A minibinder against the Actinomycetes plasmid replication, integration and excision activator

This site on the plasmid replication, integration and excision activator from Actinomycetes poses a problem of mixed chemistry. Aromatic, aliphatic and proline side chains spread across strands and loops, with charged residues alongside. A helical binder has to cover the nonpolar surface without burying a charge that has no partner.

Target sequence: MAIQGPFTIDCKTLFPLGCGVVSAVTPINDFERSTRENPVQSRDRETGLPMWSVDVIDFDPDARERTFKVKIAAEVQPIPPEAVSGVPVRPVYLEGLQMTPYIKEGGIRPKIAYSLRCSGLSAPKNAPVAKPDGGRTESGRAA

Starting minibinder, 65 residues: MPPRRRLSISTLIRFHRRMERRGVDDPRQQLRLLRRFIREAREADSDDEDEDMEAFFERFFRRYA

Modelled complex:
Amino acid sequence: MAIQGPFTIDCKTLFPLGCGVVSAVTPINDFERSTRENPVQSRDRETGLPMWSVDVIDFDPDARERTFKVKIAAEVQPIPPEAVSGVPVRPVYLEGLQMTPYIKEGGIRPKIAYSLRCSGLSAPKNAPVAKPDGGRTESGRAA
Amino acid sequence: MPPRRRLSISTLIRFHRRMERRGVDDPRQQLRLLRRFIREAREADSDDEDEDMEAFFERFFRRYA
Repeated sequence: MAIQGPFTIDCKTLFPLGCGVVSAVTPINDFERSTRENPVQSRDRETGLPMWSVDVIDFDPDARERTFKVKIAAEVQPIPPEAVSGVPVRPVYLEGLQMTPYIKEGGIRPKIAYSLRCSGLSAPKNAPVAKPDGGRTESGRAA
Repeated sequence: MPPRRRLSISTLIRFHRRMERRGVDDPRQQLRLLRRFIREAREADSDDEDEDMEAFFERFFRRYA
């Protein structure tokens, strides 16, 4: 077990109430090699795979106001699962999830931040029936 | 291999808030405590402990801070 990270952690452990994609999946460009007219996509140092970025929210109300930028190392642009009808969020399972706590510089003072990365996006295995609540409450779903 | 209970985004947020309340504001110390918390939380989940989260926080800080 690596004490300093990255910590391999199951998506359902880190996001027990689920998480969802709220942005497009975009390439991460190599800042030093890219120009506005000639972007060069970054590659993962260990695998050589292209790097992608996507924004994810935690469905837990105690954490919802945080958007997490998740990096994805994958040969082909990952495709988020389909959105839930009537909700502009795409519930997702983050495959091979890793978390690395680190000290982020550049603000008023250094702060702890978390780098999240994974190897792919897939539909949640227990795709949430948005809060079925025992199947008898109609809290904003199909009546 | 129970994969959860103590280690989630919400518990990490709560842990950080407790460091601040206890005056732990040095980022290097914060990172050291955080890494130890992650390890302890994963071990507690593996051991199927029945301690609630507030008691777990209290025990952790009494031991390490």

All structures and binding outcomes here are computed by a model, and none is measured. Each candidate makes swaps in the parent, the best binder so far, and its swaps are carried forward only if it becomes the new parent.

1. I13H/L31I/R35V is about as likely to bind as the parent, by the model. In the binder's second helix, Ile31 keeps leucine's contacts with target Pro101, Tyr102, Ile103 and Ile112 and adds Gln4, while Val35 meets target Gln4 and Phe7 as arginine does. In the first helix, position 13 trades target Ala63 for Arg64.

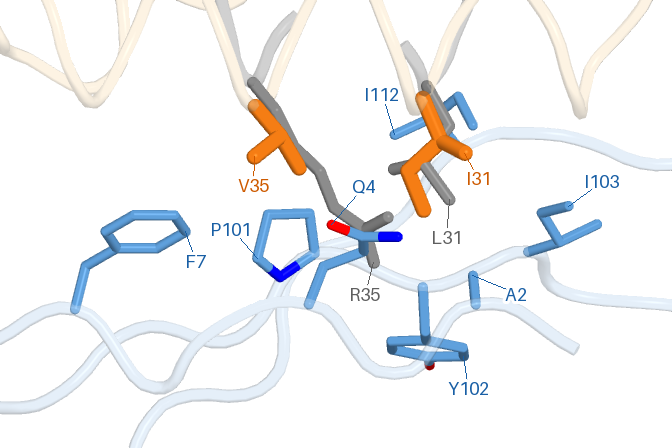
L31I and R35V near target Gln4, Phe7, Pro101 and Ile112, with old side chains gray, new ones orange and target residues blue. In every panel, a dashed line is a polar contact in that particular model; the description keeps to bonds found in a majority of the models.

2. R4K/L12A/I38A is far less likely to bind, by the model, which cannot place it reliably. In the parent, Leu12 lies against target Met99 and Tyr114, Ile38 meets target Phe7, and Arg4 has no steady partner. Lost nonpolar bulk at the two alanines is the likeliest cause.

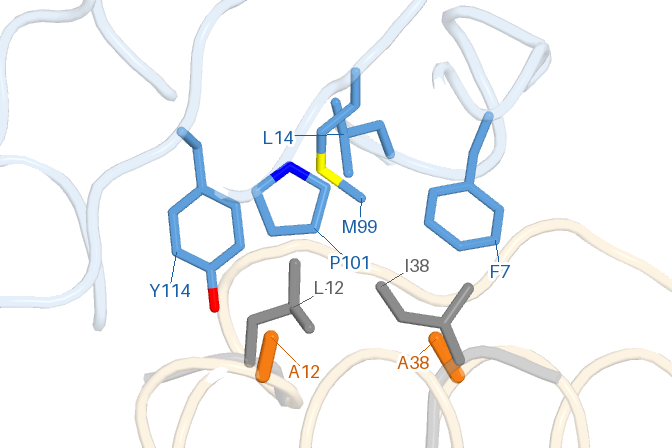
L12A and I38A laid onto the parent's pose, near target Phe7, Met99 and Tyr114.

3. S8H/S10H/L34F makes predicted binding far less likely and leaves the pose uncertain. The parent's Ser8 touches target Pro16, its Ser10 hydrogen-bonds to target Asp60, and its Leu34 rests on target Pro101 and Tyr114. Each swap introduces a bulky ring, so crowding or a lost hydrogen bond could be responsible.

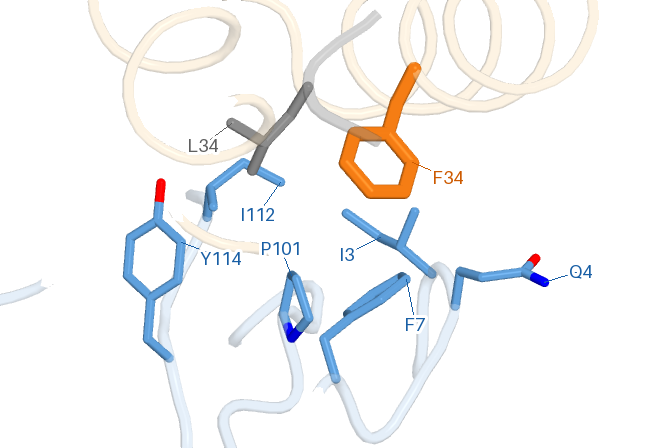
L34F near target Phe7, Pro101, Ile112 and Tyr114.

4. L7Y/R35K is far less likely to bind, by the model, and yields no dependable complex. The parent's Leu7, in the loop before the first helix, contacts target Ile9. Since binder position 35 accepts valine in candidate 1 and lysine keeps the original charge, the large tyrosine is the stronger suspect.

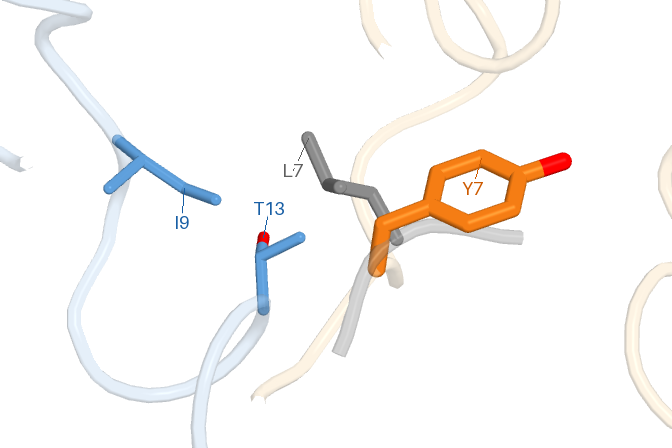
L7Y laid onto the parent's pose, beside target Ile9 and Thr13.

5. With I13M/L31F, the model finds binding less likely and settles on no clear pose. The parent's Ile13 touches only target Ala63, whereas its Leu31 nestles against the target strands bearing Tyr102 and Ile112. A rigid phenyl ring may fit poorly there, though the methionine could also contribute.

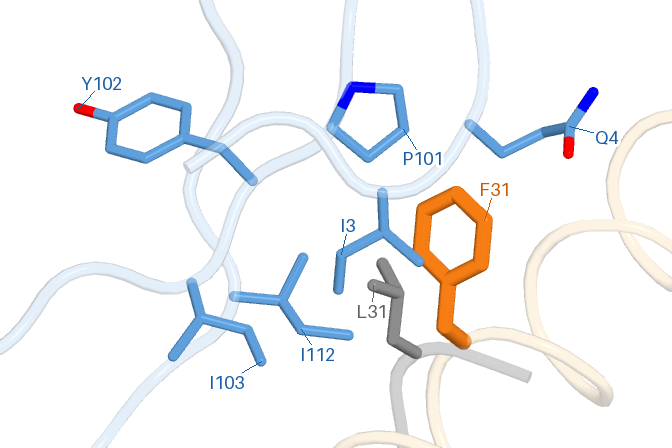
L31F near target Pro101, Tyr102, Ile103 and Ile112.

6. I13N/R35E leaves the modelled likelihood of binding about level. Binder Asn13 gives up the contact with target Ala63, and binder Glu35 still lies along target Gln4 and Phe7. Tolerance of a reversed charge suggests that this contact depends on the side chain's carbons more than on its tip.

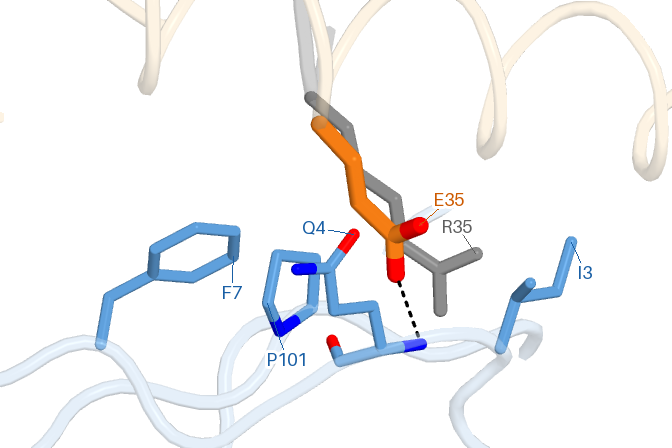
R35E near target Ile3, Gln4, Phe7 and Pro101.

7. I9Y/R28M/I38F is far less likely to bind, by the model, and has no trustworthy placement. The parent's Ile9, starting the first helix, sits among target Leu14, Phe15 and Phe68 and makes a backbone-to-backbone hydrogen bond with that leucine. Its Arg28 only grazes target Ile103, so the new rings at binder positions 9 and 38 seem the more probable obstacles.

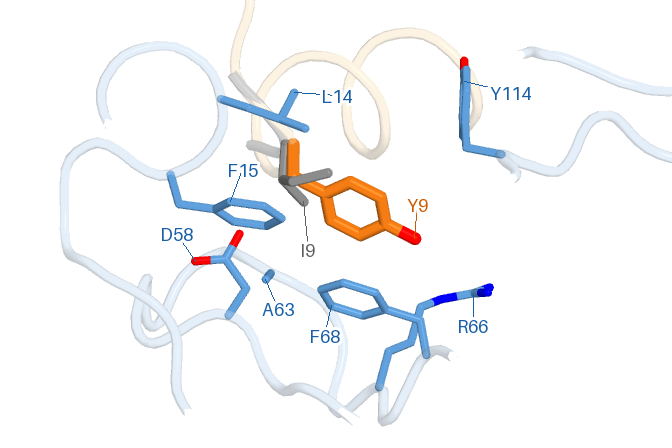
I9Y near target Leu14, Phe15, Asp58 and Phe68.

8. For I9V/L31K, predicted binding is far less likely, and the pose is unresolved. Valine shortens the binder side chain facing target Phe15 and Phe68, while lysine brings a charge to the nonpolar patch around target Ile103 and Ile112. Either could be costly.

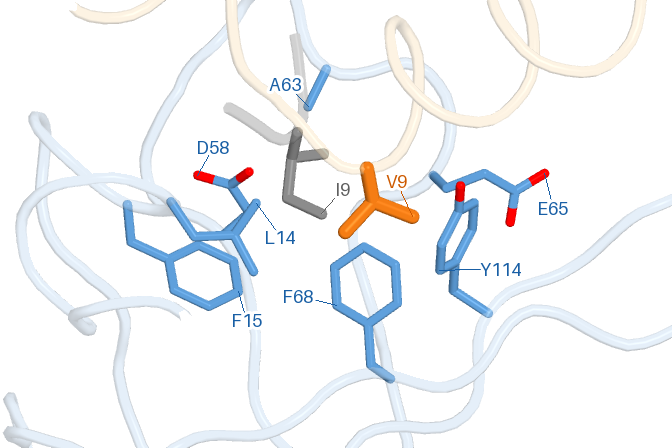
I9V near target Leu14, Phe15, Phe68 and Tyr114.

9. I9M/R39E is more likely to bind, by the model, and becomes the parent. Binder Met9 keeps isoleucine's backbone hydrogen bond and nonpolar contacts and also reaches target Tyr114, plausibly because it is longer and more flexible. In the second helix, Glu39 meets target Phe7, where arginine has no lasting contact. Either swap may supply the gain.

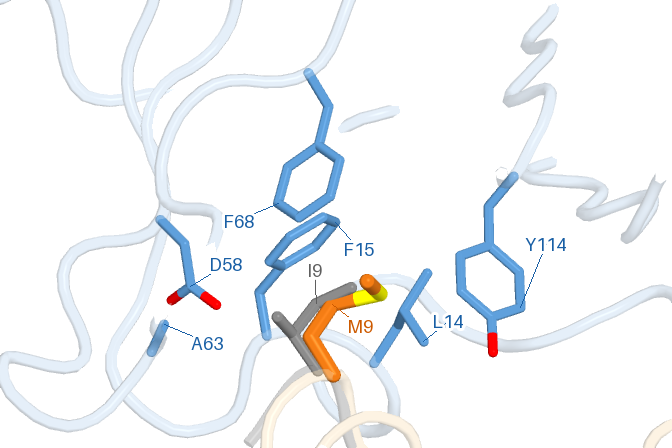
I9M near target Leu14, Phe15, Phe68 and Tyr114.

10. S8T/M9L/E39R comes out far less likely to bind, with no reliable modelled complex. Threonine adds a methyl group beside target Pro16, and arginine replaces the glutamate touching target Phe7. Because the starting binder holds a pose with Arg39, a poor fit of branched leucine near target Phe15 and Phe68 is a plausible explanation, though it is not tested alone.

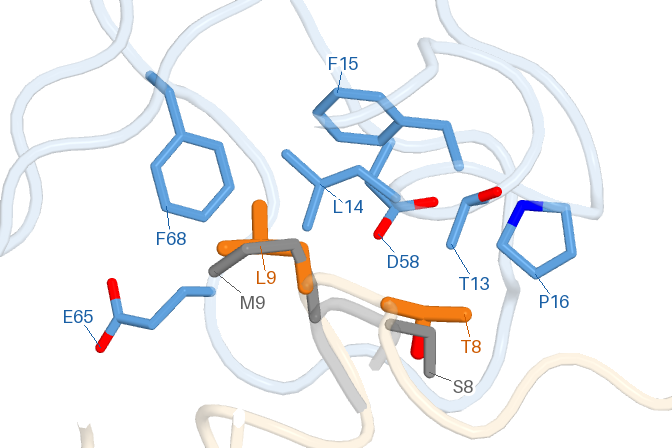
M9L and S8T near target Leu14, Phe15, Pro16 and Phe68.

11. R4M/R5E/L7H is roughly as likely to bind as the parent, by the model. In the binder's opening loop, His7 keeps target Ile9 and adds Thr13, Glu5 reaches target Pro16, and Pro2 meets target Leu17, while Met4 stays free. The added contacts bring no evident benefit, so the parent stands.

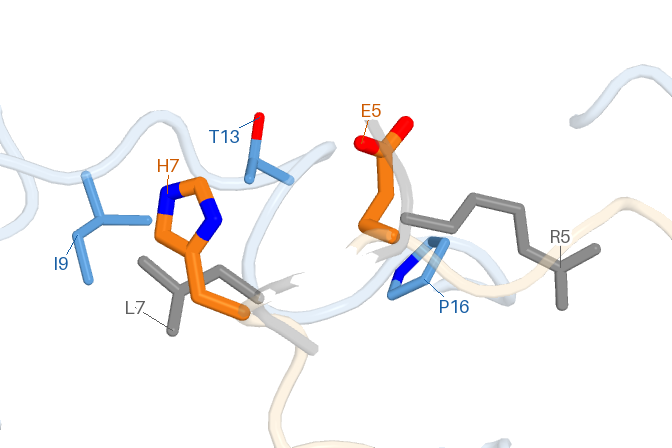
L7H and R5E near target Ile9, Thr13 and Pro16.

12. The model judges L7S/M9F far less likely to bind and cannot position it with confidence. Serine removes most of the side chain that covers target Ile9. Phenylalanine may also be too wide and stiff for the space that methionine occupies beside target Leu14, Phe15 and Phe68.

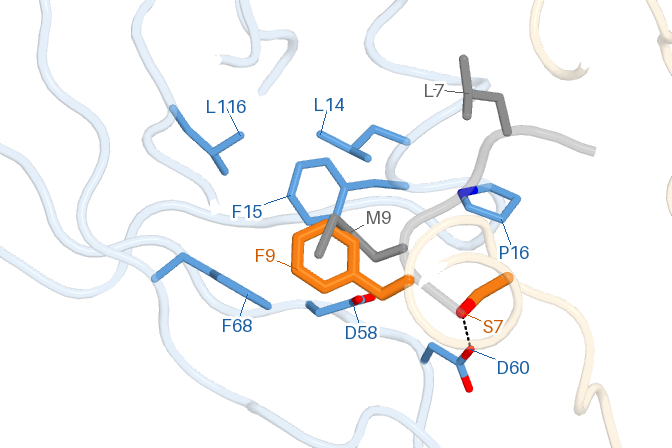
M9F and L7S near target Leu14, Phe15, Pro16 and Phe68.

13. I13Y/E39V makes binding more likely, by the model, and both swaps join Met9 in the new parent. Binder Tyr13 lies against target Arg64 instead of Ala63, and an aromatic face generally suits arginine. Binder Val39 keeps target Phe7 and adds Ile3, a reasonable nonpolar match. Elsewhere, binder Arg5 gains target Thr13 and binder Arg42 loses target Phe7. The credit cannot be divided between the swaps.

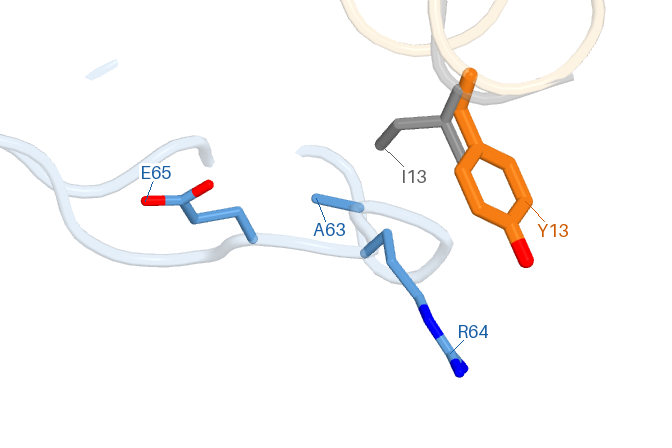
I13Y near target Ala63, Arg64 and Glu65.

14. L34Y/I38M is far less likely to bind, by the model. Binder Tyr34 gains target Ile112 and a hydrogen bond to Tyr114 but leaves Pro101, and binder Met38 loses the contact that the parent's Ile38 makes with target Met99. Binder Arg35 and Val39 also part from target Phe7 and Ile3, respectively. The longer side chains may unseat the second helix at a cost that the hydrogen bond cannot repay.

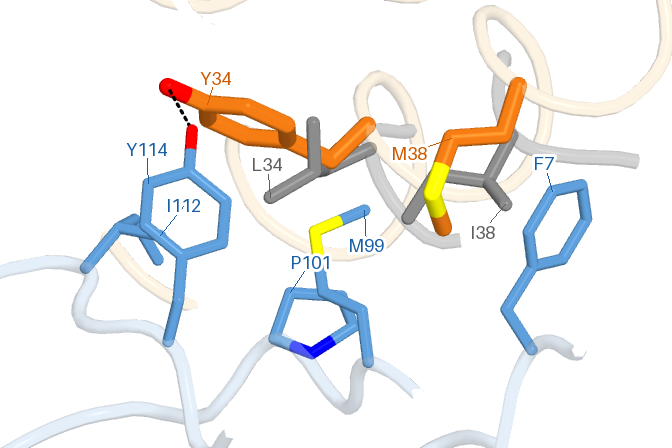
I38M and L34Y near target Phe7, Met99, Pro101, Ile112 and Tyr114.

15. With R36E/I38V/R42V, predicted binding becomes less likely. Along the binder's second helix, position 36 loses target Ile3, the shorter Val38 loses target Pro101, and Val42 cannot make arginine's hydrogen bond to the backbone of target Thr8. A new hydrogen bond from binder Arg35 to the backbone of target Pro101 apparently fails to compensate.

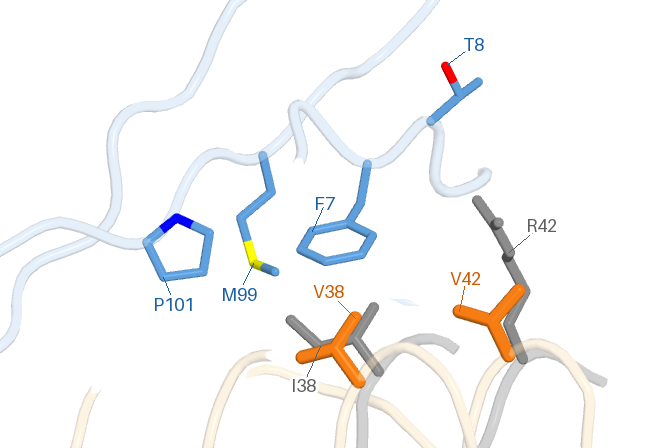
I38V and R42V near target Phe7, Thr8, Met99 and Pro101.

16. R28K/L31G is less likely to bind, by the model. Binder Gly31 merely brushes target Ile3 and Ile112, and position 28 loses its faint contact with target Ile103. The binder shifts, its Ile38 leaving target Met99 and Pro101 for Gln4, which suggests that the Leu31 side chain helps hold the helix in place.

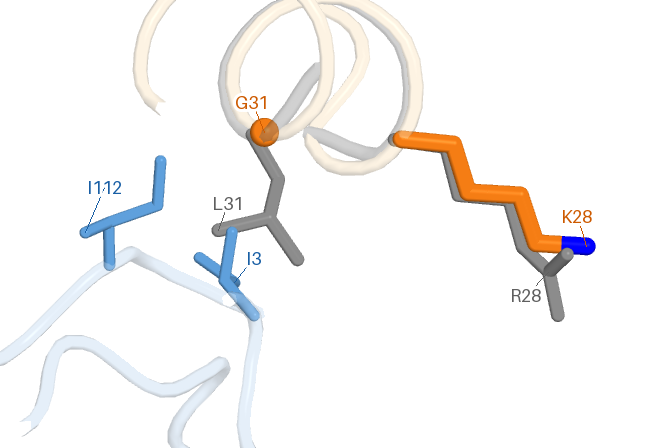
L31G and R28K near target Ile3 and Ile112, with the parent laid onto the new pose.

17. S8T/H16E/L34I is more likely to bind, by the model, and is carried forward. In the first helix, Glu16 exchanges histidine's contact with target Ile112 for a salt bridge to target Arg64, and both touches and hydrogen-bonds to target Tyr114. Binder Ile34 picks up target Ile112 while keeping Pro101 and Tyr114, and binder Thr8 stays on target Pro16. The polar pairing is an attractive explanation, but no candidate isolates it.

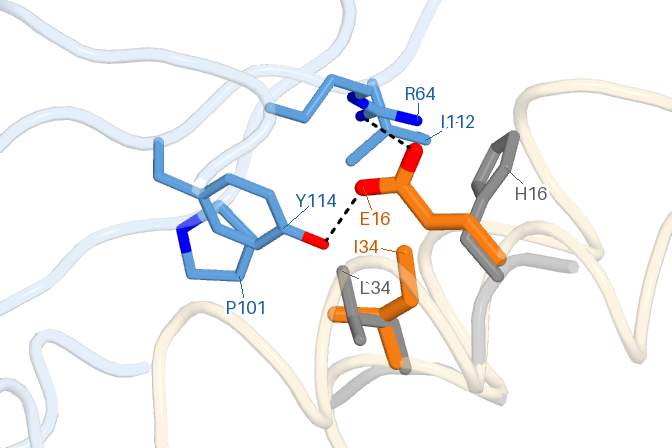
L34I and H16E near target Arg64, Pro101, Ile112 and Tyr114.

Candidate 17 is the best design overall. It carries S8T/I9M/I13Y/H16E/L34I/R39V and is far more likely to bind than the starting design, by the model, with a confidently predicted interface.

Final sequence: MPPRRRLTMSTLYRFERRMERRGVDDPRQQLRLIRRFIVEAREADSDDEDEDMEAFFERFFRRYA

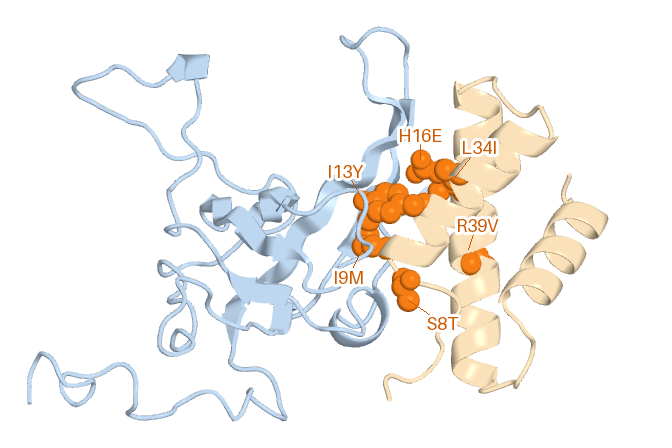
The final complex, with the target pale blue, the binder pale orange and side chains that differ from the start as orange spheres.

The predictions favor a closely fitted aliphatic core, although grouped swaps make each preference an inference. On the binder's first helix, that means methionine at 9 against target Leu14, Phe15 and Phe68, with isoleucine also workable, and leucine at 12 against target Met99 and Tyr114. On the second, it means leucine or isoleucine at 31 and 34 over target Pro101 and its neighbors, isoleucine at 38 by target Phe7 and Met99, and valine at 39 by target Ile3.

Around that core, the favored binder offers Tyr13 and Glu16 to target Arg64, and Arg42 to the backbone of target Thr8. Binder positions 13 and 35 tolerate varied chemistry, and extra contacts from the opening loop need not help. The predictions argue against aromatic rings at binder positions 9, 31, 34 and 38, valine or leucine at 9, tyrosine or serine at 7, lysine at 31, and smaller side chains at 12, 31 and 38.